The target is a DUF7768 domain-containing protein.

Target sequence: MAIVYIASPYKALAVRESQRKAWAISIATQECLKIMRECEGFTPVSPILQFSYLDEEKHREIALKMGLELLKASDYIYMSTHEDAKYSQGMQEELALAKKLGIKELTLDLPL

Starting antibody Fv, numbered sequentially along each chain: VH: QVQLQESGPGLVKPSQTLSLTCSFSGFSLSIGLLAVGWIRQPSGKGLEWLAYINYRGDTYYNPSLKSRLTISKDTSKNQVSLKITSVTAADTAVYFCARHEQLYYDYWGQGTLVTVSS VL: DIQMTQSTSSLSASVGDRVTITCRASQRIDNALAWYQQKPGKAVKLLIYYGSRLRSGVPSRFSGSGSGTDYTLTISSLQQEDFATYFCQQGDDLPFTFGQGTKLEIK

Predicted starting complex, target first:
Amino acid sequence: MAIVYIASPYKALAVRESQRKAWAISIATQECLKIMRECEGFTPVSPILQFSYLDEEKHREIALKMGLELLKASDYIYMSTHEDAKYSQGMQEELALAKKLGIKELTLDLPL
Amino acid sequence: QVQLQESGPGLVKPSQTLSLTCSFSGFSLSIGLLAVGWIRQPSGKGLEWLAYINYRGDTYYNPSLKSRLTISKDTSKNQVSLKITSVTAADTAVYFCARHEQLYYDYWGQGTLVTVSS
Amino acid sequence: DIQMTQSTSSLSASVGDRVTITCRASQRIDNALAWYQQKPGKAVKLLIYYGSRLRSGVPSRFSGSGSGTDYTLTISSLQQEDFATYFCQQGDDLPFTFGQGTKLEIK
Repeated sequence: MAIVYIASPYKALAVRESQRKAWAISIATQECLKIMRECEGFTPVSPILQFSYLDEEKHREIALKMGLELLKASDYIYMSTHEDAKYSQGMQEELALAKKLGIKELTLDLPL
Repeated sequence: QVQLQESGPGLVKPSQTLSLTCSFSGFSLSIGLLAVGWIRQPSGKGLEWLAYINYRGDTYYNPSLKSRLTISKDTSKNQVSLKITSVTAADTAVYFCARHEQLYYDYWGQGTLVTVSS
Repeated sequence: DIQMTQSTSSLSASVGDRVTITCRASQRIDNALAWYQQKPGKAVKLLIYYGSRLRSGVPSRFSGSGSGTDYTLTISSLQQEDFATYFCQQGDDLPFTFGQGTKLEIK
């Protein structure tokens, strides 16, 4: 079983602030379910889902540190295909860090 | 491959109930924050939002038609239905169903024409 | 209800022209604005969301700009396939409302 770190948008989402967390959780959940359905032998892990219990303001620094450890423990990184992902600086930072750590990018070539 | 398709009666007589069905694939209304809505367009006129129903079954209606509209879903069949009671010629339009994500409708059906005529 | 006004109902233009279409909301909508393309007998296409974000697969000649109440769709070099009707839509408050549309016709 390989571990896949699921990078997905949060701050970049085009939503009202009051809906941001709920949408981020929904998108991360859908990406994890997609990996489960399409990729045998992979276990998806999402930092958004894993750390949804933390207070964004009070726990920001520790959440970033814990997210880094989750990425370091992963065999692959998967970049969300959601429209807002291309506006996410955080996802690009996660990808760049994954490359420095030798963590491979998992991509899906979905049938047309 | 998100797809939506409308089906309807084509012709409805005044005072009757118009029933429309949206069949969709490539997503589910059982999880997430997604919704399916109905938008109509009378010939040569603009788009009018009618209603949507979300994954939880919460319904939202255009206040101008609320008393005549009922939206429902059948998640096991990937279908959303709209009923409009007491139709008149003013209800003649092309009816679209579309997927609501966040603040916008990202996938639309091709539309189905409904004519109200005696 | 938030009223969406497209001041121009019809535009004539030639292939290669730069075209702008404007949309005004009756109150601030904080970039909760989308632009759609409609052709007869075809599914409506979302082009621009959140005021200026280009949907994947939409040609880069399309762009959106604006803020607050005033928004603009621009086609930088008009192509034959761009002759269609264009609608703005606000997603800030229910009921969702659309501009009346701007029909872009070949000159």

Every structure and binding outcome here is a prediction from a modelled interface, not a measurement.

With heavy G32→S / light Y49→F, one would expect far weaker binding than from the parent sequence, which is kept. Heavy G32 only grazes target S26, but light Y49 rests against target A14 and E83 and hydrogen-bonds to D84 and the E83 backbone. The mutant cannot be placed reliably. Losing the tyrosine hydroxyl is a plausible cause, though neither edit is tested alone.

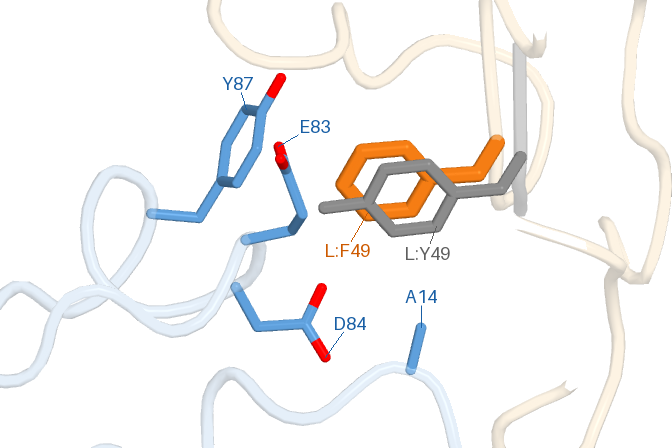
Light Y49→F, with the old side chain gray, the new one orange, and target A14, E83, D84 and Y87 blue. Throughout, dashed lines are the polar contacts of just the one model drawn; only those that persist from model to model count as bonds in the text.

Next, heavy L33→F / heavy Q102→I / light R53→L versus the parent sequence: the mutant is predicted to bind far more weakly and is dropped. In the parent, heavy L33 lies against target A22, W23 and S26, heavy Q102 hydrogen-bonds to target A14, H82 and D84, and light R53 forms a salt bridge with that same aspartate. No dependable pose emerges, perhaps because isoleucine and leucine cannot replace those polar bonds.

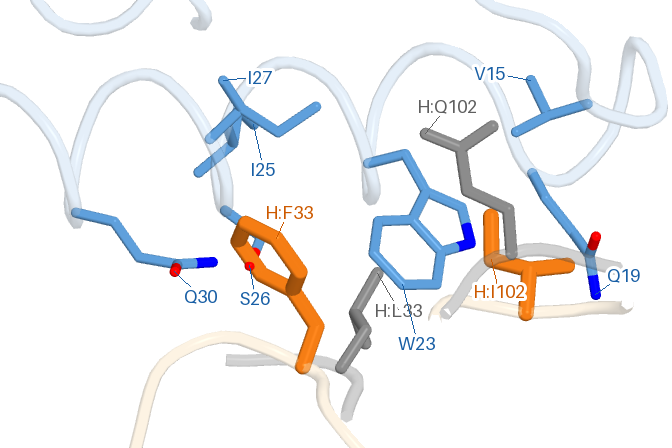
Heavy Q102→I / L33→F, laid onto the parent's pose near target V15, W23 and S26.

Swapping in heavy Q102→Y / light S56→G is predicted to give a stronger binder, which becomes the parent sequence. Tyrosine gives up glutamine's hydrogen bonds but still packs against target V15 and W23, and now bonds to Q19 and the R16 backbone. Light G56 keeps only a backbone bond to target E83, while light D92 gains a salt bridge to target R16. These gains may outweigh the losses, including light G91's bond to that arginine.

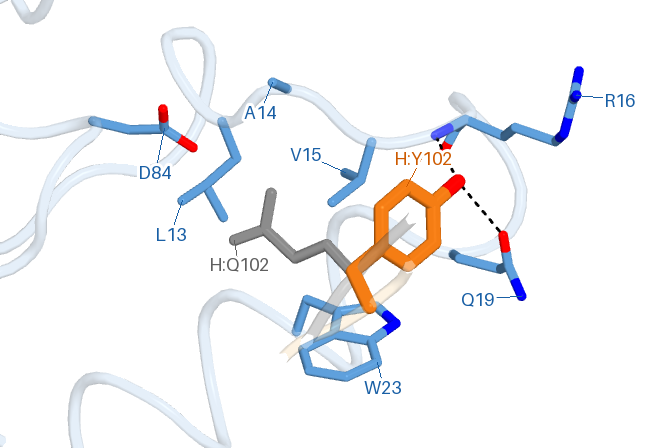
Heavy Q102→Y among target V15, R16, Q19 and W23.

Heavy Y104→R / light L54→E / light G56→S in the binder: likely a better binder, so all three carry forward. Restoring serine recovers its hydrogen bond to target E83. Heavy R104 merely brushes target A14 and H82, and light E54 keeps a backbone bond to target K86 but not Y87. Elsewhere, heavy G26, S28 and I31 pick up target R37, Q30 and T29, respectively, so the benefit may be partly indirect.

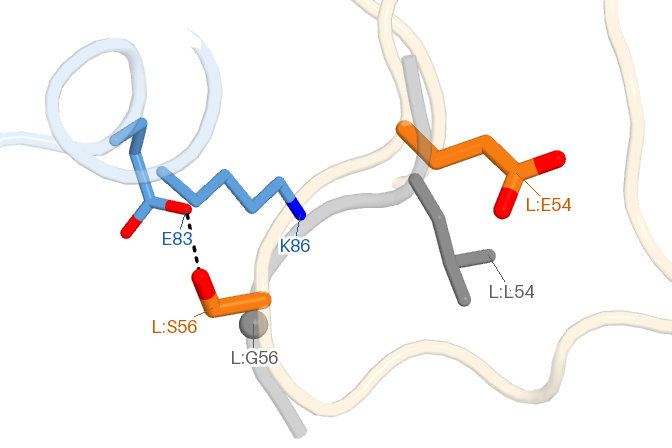
Light L54→E / G56→S beside target E83 and K86.

One would expect heavy S28→T / heavy Y102→W / light Y50→V to bind far more weakly than the parent sequence, which stays. Tryptophan may be too bulky to reproduce heavy Y102's bonds to target R16 and Q19, while valine offers less surface than light Y50 lays against target A14 and V15. Heavy S28 bonds to target Q30 through its backbone, as threonine also could. Without a trustworthy pose, these remain inferences.

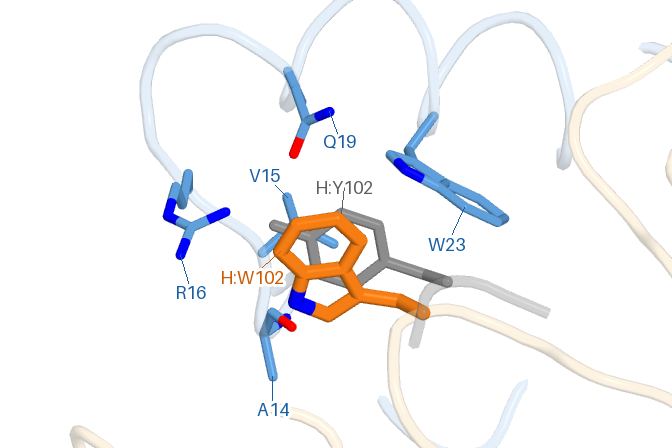
Heavy Y102→W with target V15, R16, Q19 and W23.

Set heavy F27→K / heavy L34→D / light D30→E against the parent sequence, and modelled binding is far weaker, so the edits are discarded. Heavy L34's packing against target W23 and Q30 disappears, plausibly because a short, charged aspartate suits an aromatic surface poorly. Light E30 loses the backbone bond to target R16. Heavy position 27 remains marginal, but its neighbours lose contacts with target T29, Q30 and R37.

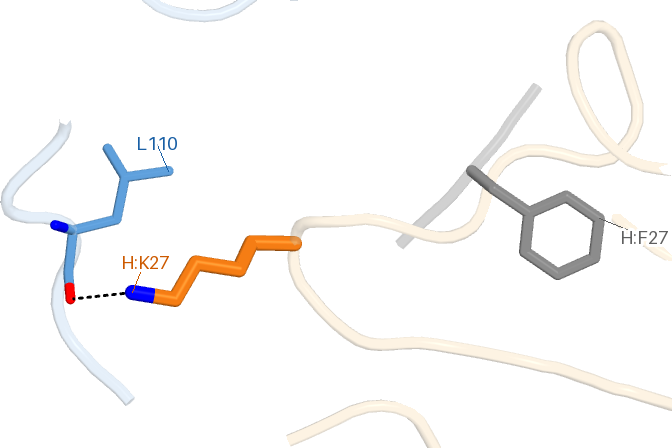
Heavy F27→K with target L110, the parent laid onto the mutant's pose.

Introducing heavy S28→Y / Y102→Q is expected to weaken binding, leaving the parent sequence in place. Glutamine still touches target V15 and W23 but lacks tyrosine's hydrogen bonds to Q19 and the R16 backbone. Heavy Y28 trades a backbone bond to target Q30 for packing against R37. Light I29 and D30 also release target R16, suggesting that polar contacts around this arginine matter.

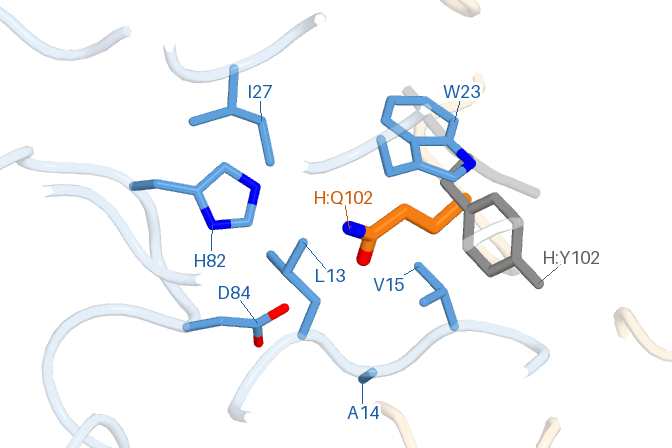
Heavy Y102→Q among target V15, W23, H82 and D84.

Light D30→N / R55→I: likely a far poorer binder than the parent sequence, and not kept. Light R55 both packs against target E83 and pairs with its charge, which isoleucine cannot do. Light D30 reaches target R16 through its backbone, so asparagine looks the milder edit. The mutant's placement is too uncertain to confirm this.

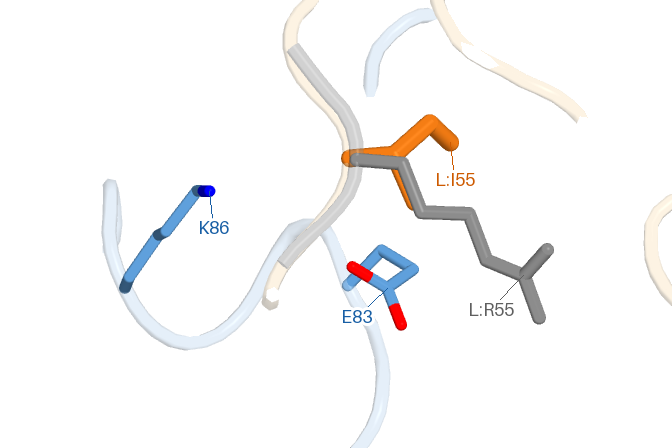
Light R55→I, laid onto the parent's pose beside target E83 and K86.

For heavy I31→F / light E54→L, one would expect binding about as tight as that of the parent sequence, which is retained. Phenylalanine shifts packing from target T29 to target L33 and preserves the backbone bond to Q30. Light position 54 bonds to target K86 through its backbone either way, which may explain why both charged and hydrophobic side chains serve.

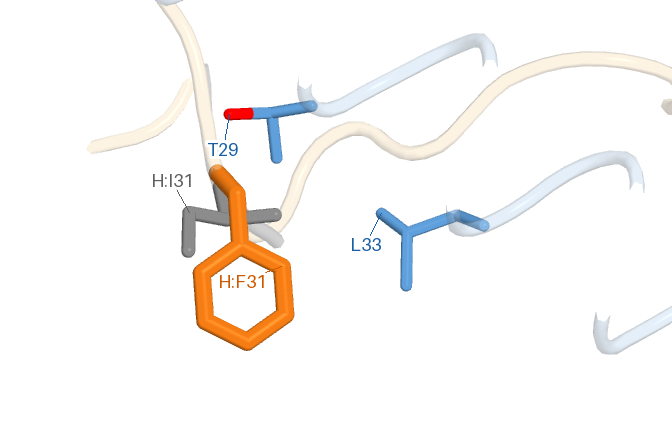
Heavy I31→F beside target T29 and L33.

Now heavy E101→Y / Y102→S versus the parent sequence: the mutant is computed to bind more tightly and becomes the new parent. Heavy Y101 retains glutamate's contacts, packing against target W23 and hydrogen-bonding to H82, but offers an aromatic ring. Serine loses target Q19 yet keeps V15, W23 and the R16 backbone bond. Its small size may let the loop settle closer, since heavy L103 now meets target V15 and R16, and heavy R104 bonds to the target A14 backbone. Heavy G26, S28 and I31 lose contacts, which suggests those are dispensable.

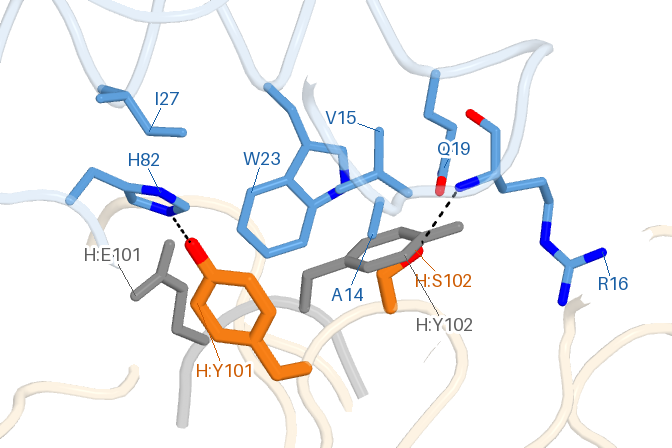
Heavy E101→Y / Y102→S among target V15, R16, W23 and H82.

Swapping in heavy L103→Q / light Y49→N is predicted to leave a weaker binder, so the parent sequence stands. Glutamine holds target R16 but loses the hydrophobic V15. Asparagine only skims target A14 and E83 and no longer bonds to D84, probably because it lacks tyrosine's reach.

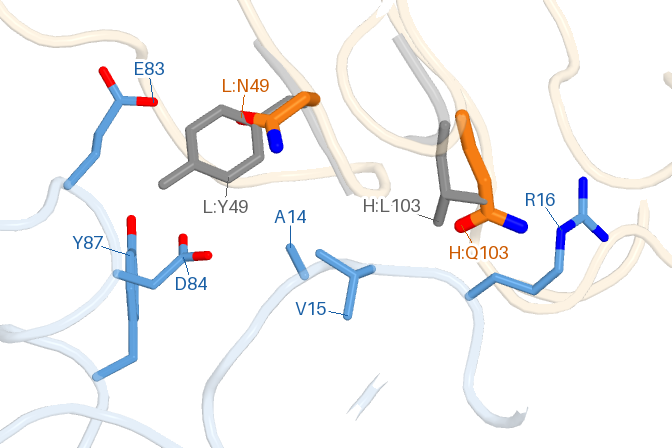
Heavy L103→Q / light Y49→N with target A14, V15, R16, E83 and D84.

Heavy S102→Q / light F96→Y: likely poorer binding than the parent sequence, and set aside. Glutamine bonds to target H82 and D84 instead of the R16 backbone, and light Y96 loses a faint contact with target R16. Heavy R104 and light R53 also let go of target A14, and light R55 loses its salt bridge. New hydrogen bonds may not repay the disturbance to neighbours.

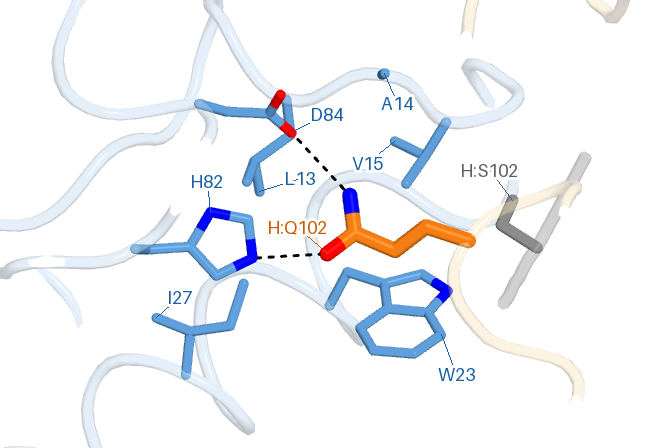
Heavy S102→Q among target V15, W23, H82 and D84.

One would expect light Y50→W / R53→E to bind far more weakly, so the parent sequence continues. Light R53 pairs with target D84, bonds to the A12 backbone and lies against A14 and Y87. Glutamate would probably repel that aspartate, while tryptophan could crowd target A14, where light Y50 rests. No reliable complex is available to distinguish these possibilities.

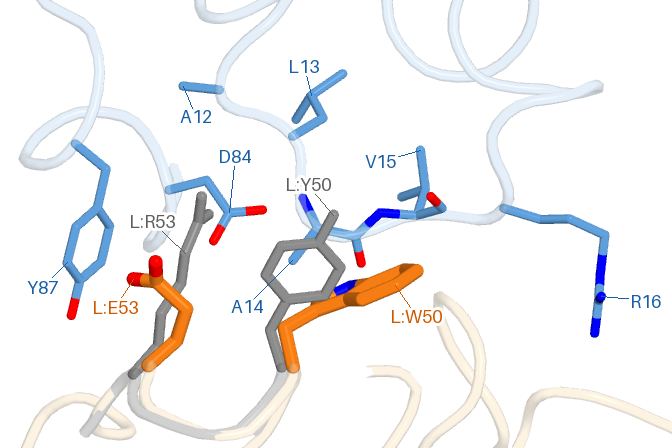
Light Y50→W / R53→E, laid onto the parent's pose near target A12, A14, D84 and Y87.

Compare heavy L34→Y / R104→K with the parent sequence: predicted binding is weaker, and neither edit is adopted. Tyrosine touches target W23 as leucine does. Lysine exchanges arginine's bond to the target A14 backbone for a salt bridge with E83, while light R55 loses its own bridge there. The two positive side chains may be competing for one partner.

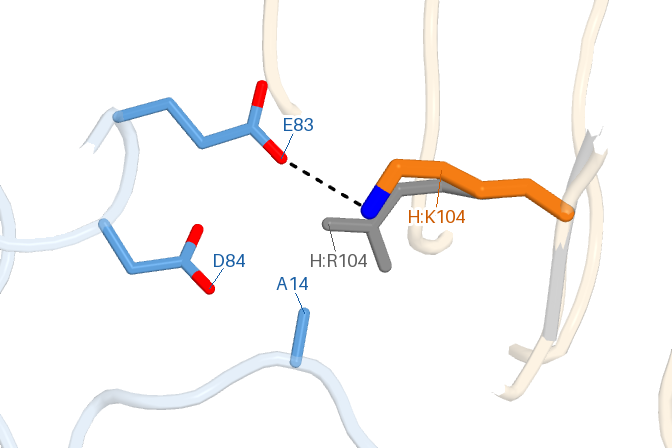
Heavy R104→K beside target A14, E83 and D84.

Putting in heavy Y101→I / L103→Q is expected to make a far weaker binder, and the parent sequence is unchanged. Isoleucine packs against target W23 but cannot hydrogen-bond to H82, and glutamine again loses target V15. Light R55's salt bridge also goes. A new bond from heavy S102 to target Q19 apparently fails to compensate.

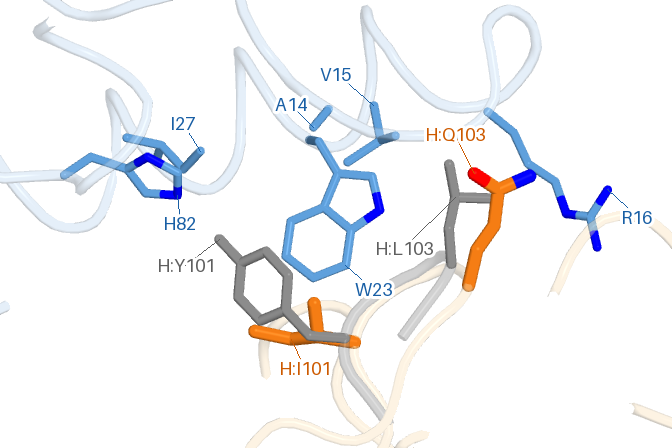
Heavy Y101→I / L103→Q with target V15, R16, W23 and H82.

Heavy Y101→W / light Y50→F / light D92→A: likely a far poorer binder than the parent sequence, and not taken up. Tryptophan spreads across target W23, I27 and H82 but loses the hydrogen bond to that histidine. Light F50 still touches target A14, and light A92 keeps the backbone bond to target R16. The missing hydrogen bond and the loss of negative charge near that arginine may contribute, but the contacts do not fully explain so large a drop.

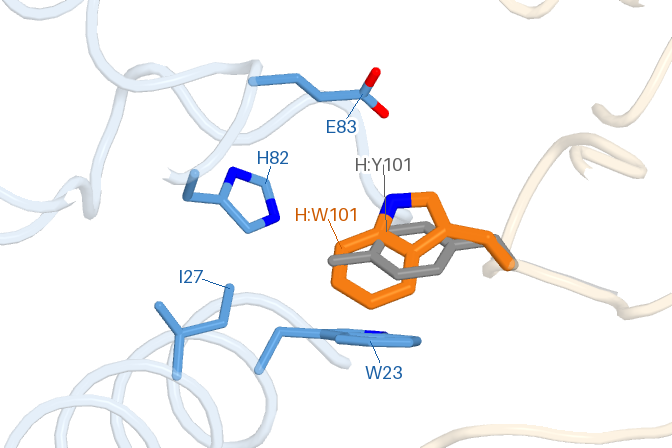
Heavy Y101→W beside target W23, I27, H82 and E83.

The best design overall carries heavy E101→Y / Q102→S / Y104→R and light L54→E. It is predicted to bind far better than the starting antibody, with a confidently modelled interface.

Final sequence: VH: QVQLQESGPGLVKPSQTLSLTCSFSGFSLSIGLLAVGWIRQPSGKGLEWLAYINYRGDTYYNPSLKSRLTISKDTSKNQVSLKITSVTAADTAVYFCARHYSLRYDYWGQGTLVTVSS VL: DIQMTQSTSSLSASVGDRVTITCRASQRIDNALAWYQQKPGKAVKLLIYYGSRERSGVPSRFSGSGSGTDYTLTISSLQQEDFATYFCQQGDDLPFTFGQGTKLEIK

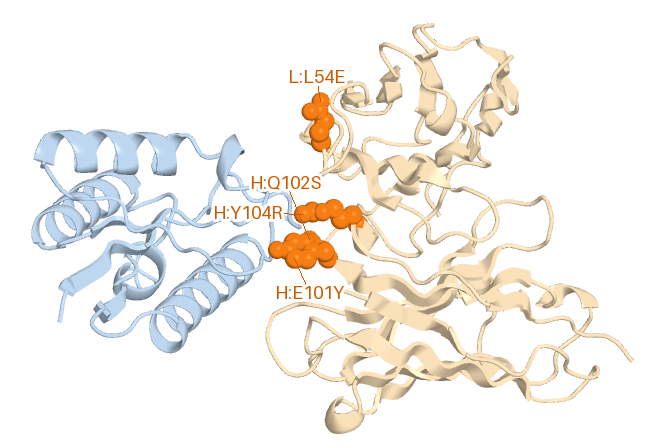
The whole final complex, with the target pale blue, the binder pale orange and side chains that differ from the start as orange spheres.

Against this target, the predictions favor a heavy chain that covers target V15 and W23 while hydrogen-bonding around them. That means tyrosine at heavy 101 to reach target H82, serine at heavy 102 for the target R16 backbone (tyrosine also makes this bond), leucine at heavy 103, and arginine at heavy 104 for the target A14 backbone. Leucines at heavy 33 and 34 complete the packing. On the light chain, they favor Y49 and Y50 against target A14, with R53 and R55 pairing with target D84 and E83. Heavy 31 and light 54 appear tolerant.

Because the edits come in groups, individual preferences remain inferences. With that caveat, the predictions argue against removing or reversing those light-chain positive charges, replacing light Y49, placing aspartate at heavy 34 or glutamine at heavy 102 or 103, and giving up heavy 101's hydrogen bond for packing alone.